The surface this binder covers on its target, a DUF3558 domain-containing protein from Phytohabitans, centres on an exposed, alanine-rich β-strand. Beside it lie a second strand, the loop that follows that one, and the N-terminus with a short helix. Everything here, structures and binding effects alike, is predicted by computation rather than measured.

Target sequence: MCQLLDYVLIERIVGVKFDVAAAQKVDKTYTCAVQSMGAPRPDILLSVTVTTADAEVFQEELIPEGGAAVKGLGKAAYRQIRGAGGSAGPGVEVGWLTADARLIVLRYTFAAGQPRSAADALAPKLVELAKEINQTSV

Starting binder, a 70-residue minibinder: DEARLTEVKIERKGGRTFIVFYWVSEKGTEWAFEAPENYSIEDVERTLERLDIVPKSMRKEVIEYLKKQQ

Predicted complex (target, then binder):
Amino acid sequence: MCQLLDYVLIERIVGVKFDVAAAQKVDKTYTCAVQSMGAPRPDILLSVTVTTADAEVFQEELIPEGGAAVKGLGKAAYRQIRGAGGSAGPGVEVGWLTADARLIVLRYTFAAGQPRSAADALAPKLVELAKEINQTSV
Amino acid sequence: DEARLTEVKIERKGGRTFIVFYWVSEKGTEWAFEAPENYSIEDVERTLERLDIVPKSMRKEVIEYLKKQQ
């Protein structure tokens, strides 16, 4: 079901156990979210969209404010530390453009009350997870 | 656009067993939802309410299916 977002892989790289998933595919976009049963946070969301964007469009238009470039992931990639908001804690987002014209966004969101330093520490692990996902998505 | 529950199956992954639901709409939109075999219906209901991906009508179908299995 969420084949790109494997519970065992996530636990190995990120250190969190997930066991509930939901997915949707509509038009050119596939979205998957994973959680632990009974707990809305932390969670991981993955989206994959078929796109006509090239690396130049990605760099100029698709990197969110505050995103930092990531090397060695697809044709172009960013990571972004996201601030806490609403009922959610801080988060980390990794977005990248694959060699075969897909935009992939991977987001981990902490529970409310977690410090930004937790997201800072998670960022390299989420980049590692993104690289593993990229290897299986081609 | 009307979605139809097309399959409910048991899957084993990493030594755990899951119940998995699949839907498809007439226009080809697809959904899936997966939960562990040791679910409580109450926990599944709370989880589905927080997973915006799965529309409310499908949430009701999942809960009704699980109630019939007891």

The binder's third strand pairs with the target's exposed one, with backbone hydrogen bonds from binder Glu30, Ala32 and Glu34 to target Lys25, Ala23 and Ala21. A binder helix lies against the target's Met37 to Pro40 loop. Each step mutates the parent sequence, meaning the best binder so far.

## Step 1: position 50

Applied to this binder, asparagine in place of Arg50 is predicted to be beneficial for binding. Both residues sit on the helix against target Pro40, so the contact itself explains little. A short, neutral amide may simply suit this spot better than a long, charged chain. Nearby, binder Arg46 now reaches target Gly38. Asn50 joins the parent sequence.

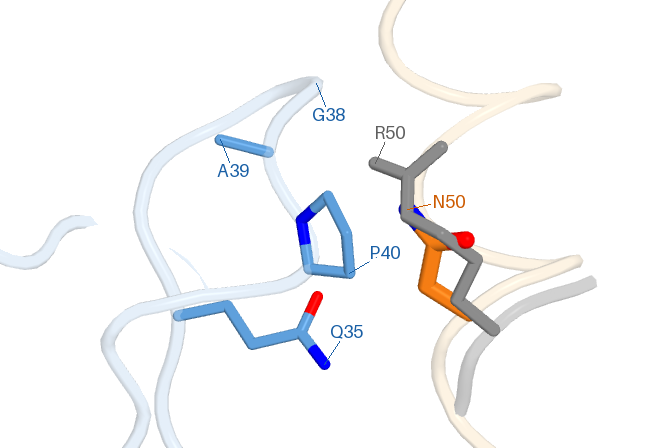
Asparagine in place of Arg50 near target Gln35, Gly38 and Pro40, with the old side chain gray, the new one orange and target residues blue. Throughout, dashed lines are the polar contacts of just the one model drawn; the text goes by what most predictions agree on, which may be fewer bonds.

## Step 2: positions 22 and 31

Owing to glutamine in place of Tyr22 and histidine in place of Trp31, the modelled complex weakens. Tyr22, on the second strand, rests against target Met1, which glutamine does not hold. On the third strand, histidine still meets target Gln24, but with a smaller ring. Either loss of aromatic surface could be responsible, and both mutations are dropped.

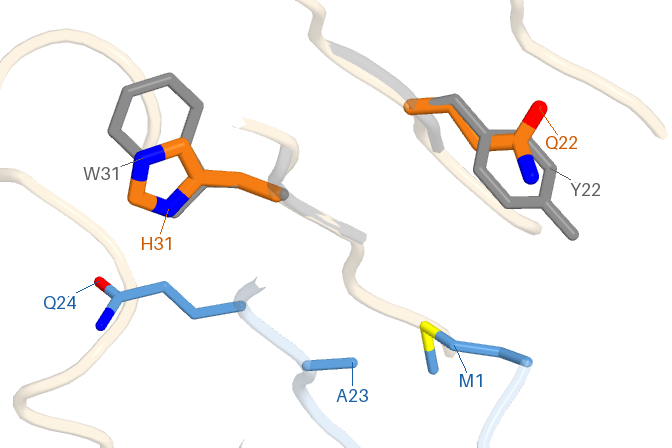
Glutamine in place of Tyr22 and histidine in place of Trp31, with target Met1, Ala23 and Gln24.

## Step 3: positions 33 and 51

Following tyrosine in place of Phe33 and arginine in place of Leu51, the complex shows severely impaired binding in the prediction. Phe33 only grazes target Ala21 and Ala22, while tyrosine leans on target Val20. In the loop after the helix, arginine keeps leucine's contacts with target Ala22 and Gln35, and adds target Ala33, a hydrogen bond to Gln35 and a salt bridge to the target's Asp43. Burying polar groups among alanines may cost more than those bonds repay, though the blame cannot be divided here. Neither mutation stays.

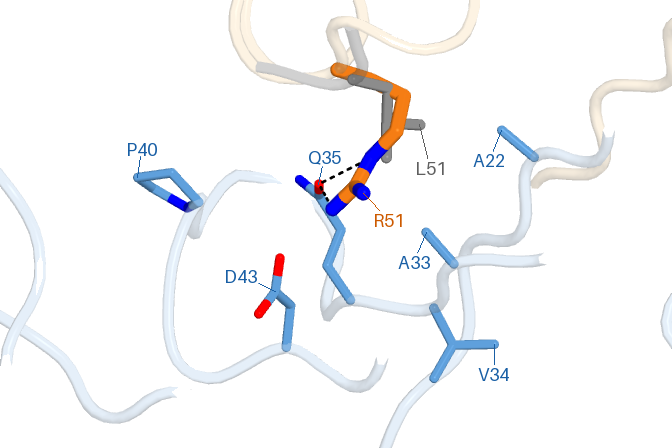
Arginine in place of Leu51, with target Ala22, Ala33, Gln35 and Asp43.

## Step 4: position 43

Phenylalanine in place of the binder's Asp43 is predicted to be detrimental to binding. This helix residue lies against target Met37, and the ring extends the contact to target Gly38. A hydrophobic partner for methionine sounds attractive, but a bulky ring may fit poorly against this loop. Aspartate stays.

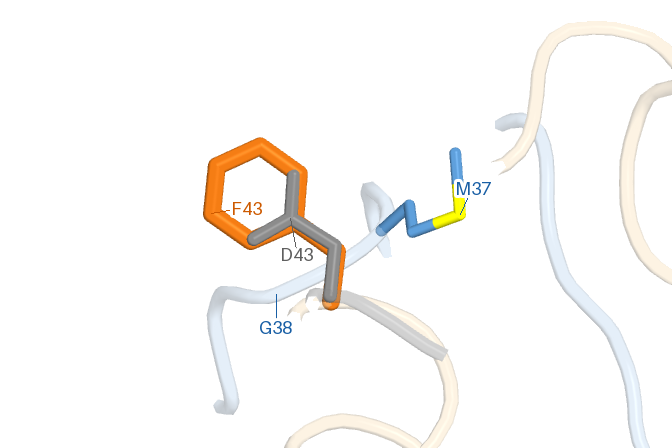
Phenylalanine in place of Asp43, beside target Met37 and Gly38.

## Step 5: position 35

With methionine in place of Ala35, the modelled complex holds about as well as before. The third-strand alanine brushes target Asp19, Val20 and Met37, whereas methionine settles against Met37. That extra nonpolar contact brings no clear gain, so the parent sequence keeps alanine.

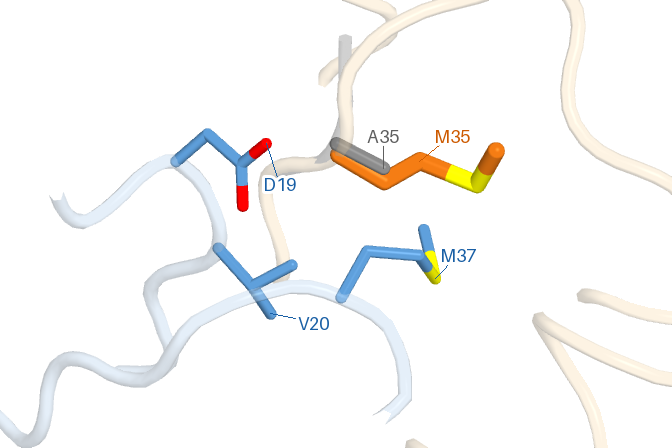
Methionine in place of Ala35, with target Asp19, Val20 and Met37.

## Step 6: position 16

Following lysine in place of Arg16, predicted binding is essentially unchanged. Arginine, on the second strand, forms a salt bridge with target Asp19, while lysine finds no lasting partner. The bridge apparently contributes little, as is common for ion pairs that compete with water. Arg16 remains.

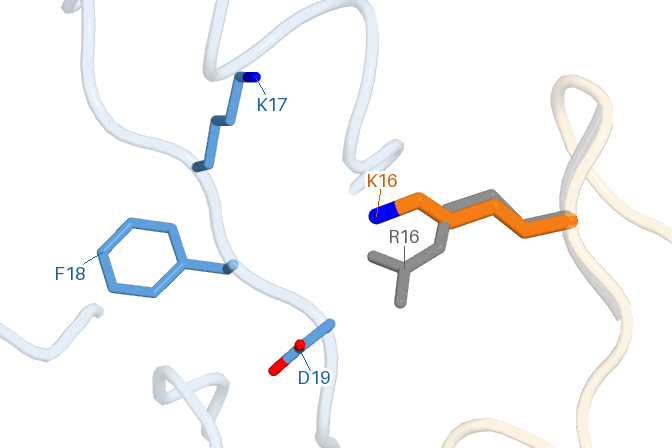
Lysine in place of Arg16, near target Lys17, Phe18 and Asp19.

## Step 7: position 31

Applied alone, leucine in place of Trp31 is predicted to harm binding. Leucine still touches target Gln24, although binder Ile53 loses contact with target Cys32. Together with the histidine in step 2, this suggests that the broad indole ring covers Gln24 in a way smaller side chains cannot. Tryptophan is retained.

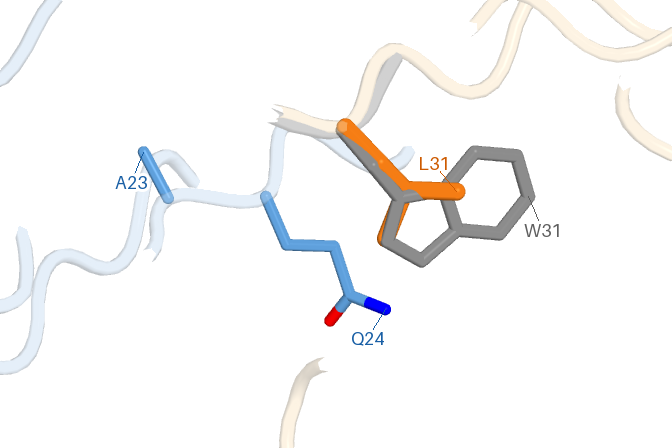
Leucine in place of Trp31, with target Ala23 and Gln24.

## Step 8: position 33

Owing to tyrosine in place of Phe33, this time alone, the computed complex weakens. Tyrosine again reaches target Val20, but binder Glu34 stops packing against target Tyr7, and binder Ile53 slips off target Gln24. The hydroxyl may disturb how the binder seats. The drop is smaller than in step 3, which implies that Arg51 does additional harm there. Phe33 stays.

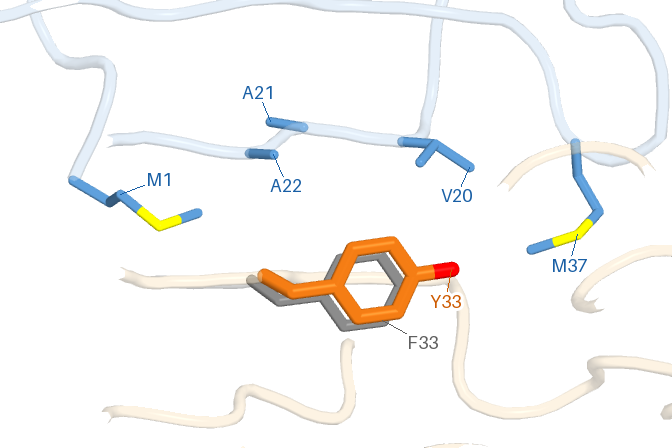
Tyrosine in place of Phe33, with target Met1, Val20, Ala21, Ala22 and Met37.

## Step 9: positions 30 and 43

Following tryptophan in place of Glu30 and valine in place of Asp43, the complex shows much the same predicted binding. Tryptophan preserves the backbone hydrogen bond to target Lys25 and spreads over target Ala23, Gln24, Lys25 and Tyr30. Valine meets target Met37 as aspartate does. The added surface yields no net benefit, though opposing effects could be cancelling. Neither is carried forward.

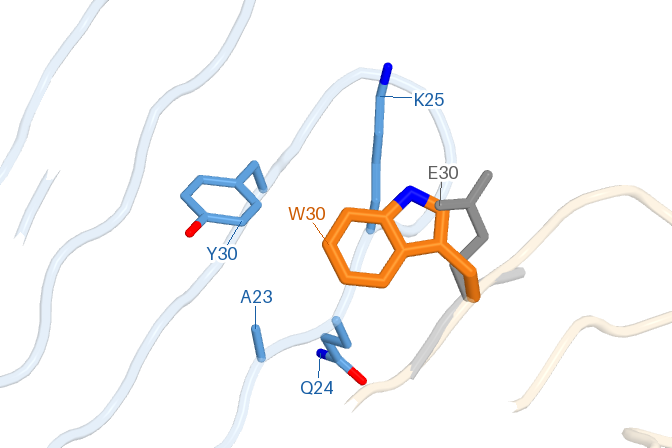
Tryptophan in place of Glu30, with target Ala23, Gln24, Lys25 and Tyr30.

## Step 10: positions 47 and 51

Together, serine in place of Thr47 and phenylalanine in place of Leu51 are predicted to benefit binding. On the helix, serine keeps threonine's hydrogen bond to the backbone of target Gly38 but gives up its packing on target Val20. Where leucine touches target Ala22 and Gln35, phenylalanine also covers Val20, Ala21, Ala33 and Val34.

Small side chains on these two target strands leave a shallow nonpolar floor that plausibly suits a flat ring, and serine may make room for it. Neither mutation is tested alone, so they share the credit, and both enter the parent sequence.

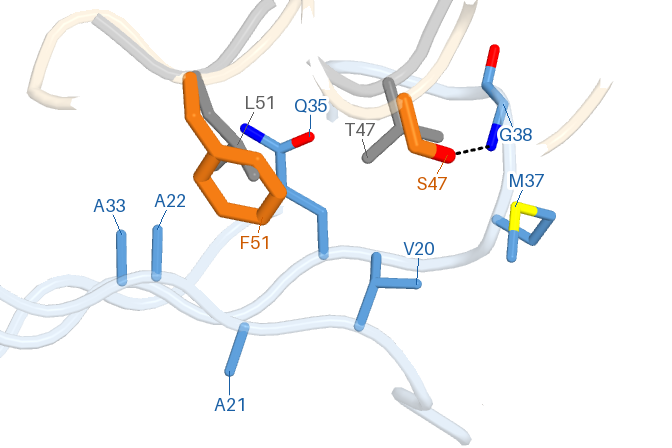
Serine in place of Thr47 and phenylalanine in place of Leu51, with target Val20, Ala21, Ala22, Ala33, Gln35 and Gly38.

## Step 11: positions 35 and 45

With isoleucine in place of both Ala35 and Glu45, the modelled complex stays about as strong as before. Ile35 turns alanine's glancing contacts into packing against target Met37, while helix position 45 makes no consistent target contact with either residue. Binder Tyr39 loses the hydrogen bond to target Asp19 that appears in step 10, perhaps offsetting any gain. The pair is set aside.

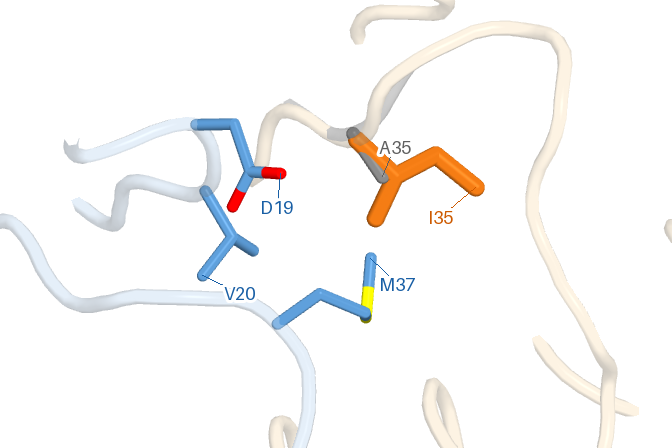
Isoleucine in place of Ala35, with target Asp19, Val20 and Met37.

## Step 12: position 54

Following alanine in place of Val54, the complex shows impaired binding in the prediction. This loop valine only skims target Ala22, and alanine loses even that. So small a contact hardly explains the result; valine may instead brace the loop carrying binder Phe51 and Ile53. It is kept.

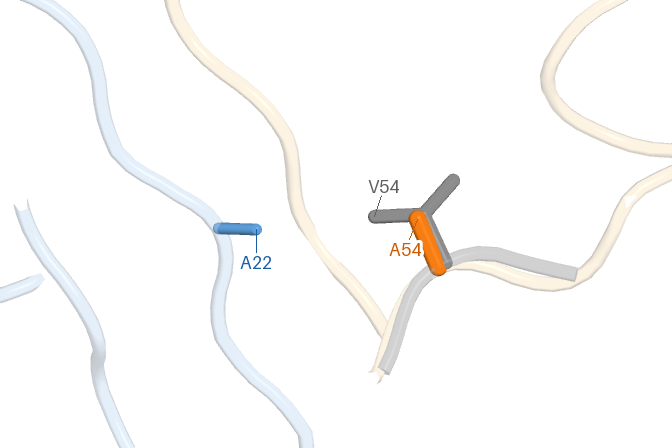
Alanine in place of Val54, near target Ala22.

## Step 13: positions 13 and 18

Arginine in place of Lys13, combined with tyrosine in place of Phe18, is predicted to be neutral for binding. On the first strand, lysine brushes target Met1, and arginine brushes Tyr7 as well. On the second, either ring rests against target Tyr7. These conservative mutations leave the interface much as it is, and neither is adopted.

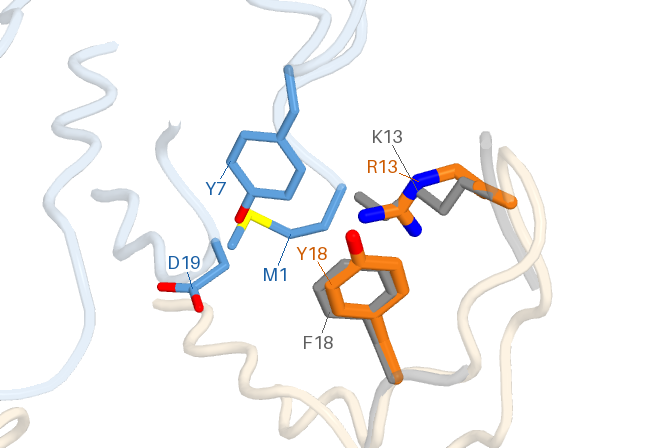
Arginine in place of Lys13 and tyrosine in place of Phe18, with target Met1, Tyr7 and Asp19.

## Step 14: position 35

With only isoleucine in place of Ala35, the computed complex is about as stable as before. Isoleucine again packs against target Met37, and binder Tyr39 again lets go of target Asp19. Like methionine in step 5, a larger hydrophobic residue is tolerated without being rewarded. Alanine remains.

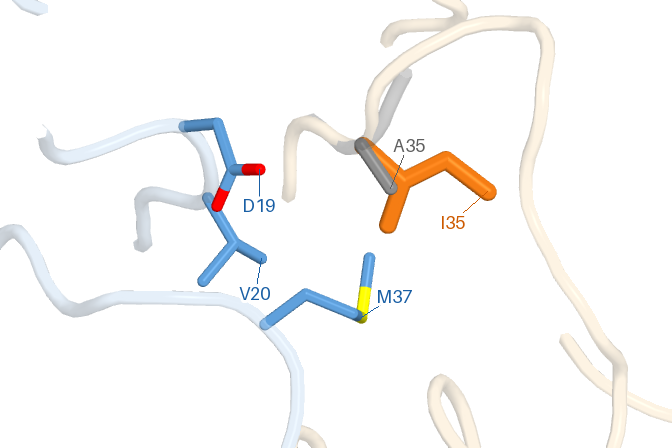
Isoleucine alone in place of Ala35, with target Asp19, Val20 and Met37.

## Step 15: position 51

Following tyrosine in place of Phe51, the complex is predicted to bind less well. Tyrosine hydrogen-bonds to the backbone of target Ala22 and Ala33, but loses phenylalanine's contacts with target Val20 and Val34. As with arginine in step 3, new polar bonds come with a worse result, suggesting that this patch prefers purely nonpolar cover. Phe51 stays.

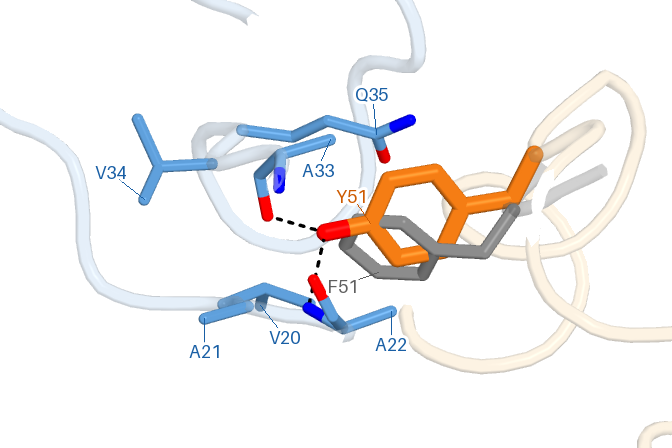
Tyrosine in place of Phe51, with target Val20 to Ala22 and Ala33 to Gln35.

## Step 16: positions 33 and 44

Applied together, tyrosine in place of Phe33 and arginine in place of Val44 are predicted to be detrimental. Both rings only graze target Met1, Ala21 and Ala22, with tyrosine also brushing Val20. At helix position 44, old and new residues both skim target Met37. Binder Ser47 loses its hydrogen bond to target Gly38, which may contribute. Tyr33 is already unfavourable in step 8, so arginine's share is unclear. Both are dropped.

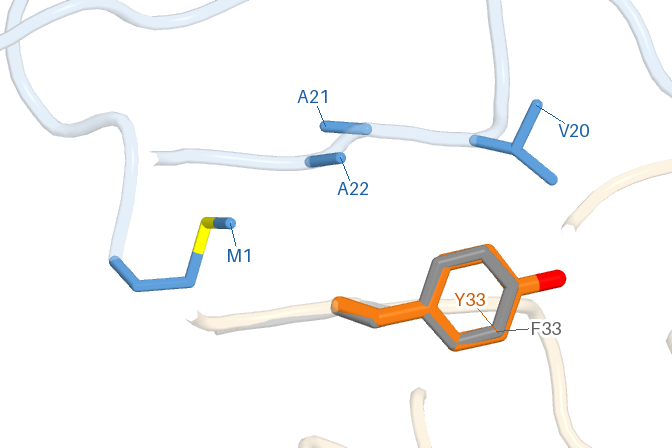
Tyrosine in place of Phe33, with target Met1, Val20, Ala21 and Ala22.

## The resulting design

The best design overall is the one from step 10, carrying Ser47, Asn50 and Phe51. It is predicted to bind far better than the starting binder, and its interface is modelled with confidence.

Final binder: DEARLTEVKIERKGGRTFIVFYWVSEKGTEWAFEAPENYSIEDVERSLENFDIVPKSMRKEVIEYLKKQQ

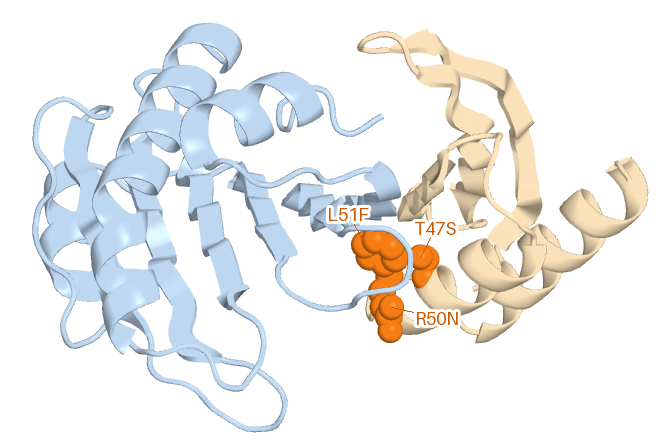
The whole final complex, with the target pale blue, the binder pale orange and the side chains that differ from the start as orange spheres.

## What this target wants from a binder

The predicted interface rests on a binder strand paired with target Ala21, Ala23 and Lys25. Around it, the predictions favor tryptophan at binder position 31 over target Gln24, and phenylalanine at 51 on the small nonpolar residues around target Ala22 and Ala33, with Ile53 alongside and valine at 54. Along the target's loop they favor compact polar residues: serine at 47, paired with Phe51 and bonded to target Gly38, and asparagine at 50 against target Pro40. Aromatic rings at 18 and 22 cover target Tyr7 and Met1, though neither is tested alone.

The predictions argue against polar groups at 51, tyrosine at 33, phenylalanine at 43, and smaller side chains at 31 or 54. Extra bulk at 35 and the salt bridge from 16 make little computed difference. On this surface, well-fitted nonpolar cover appears to matter more than additional hydrogen bonds or charge pairs.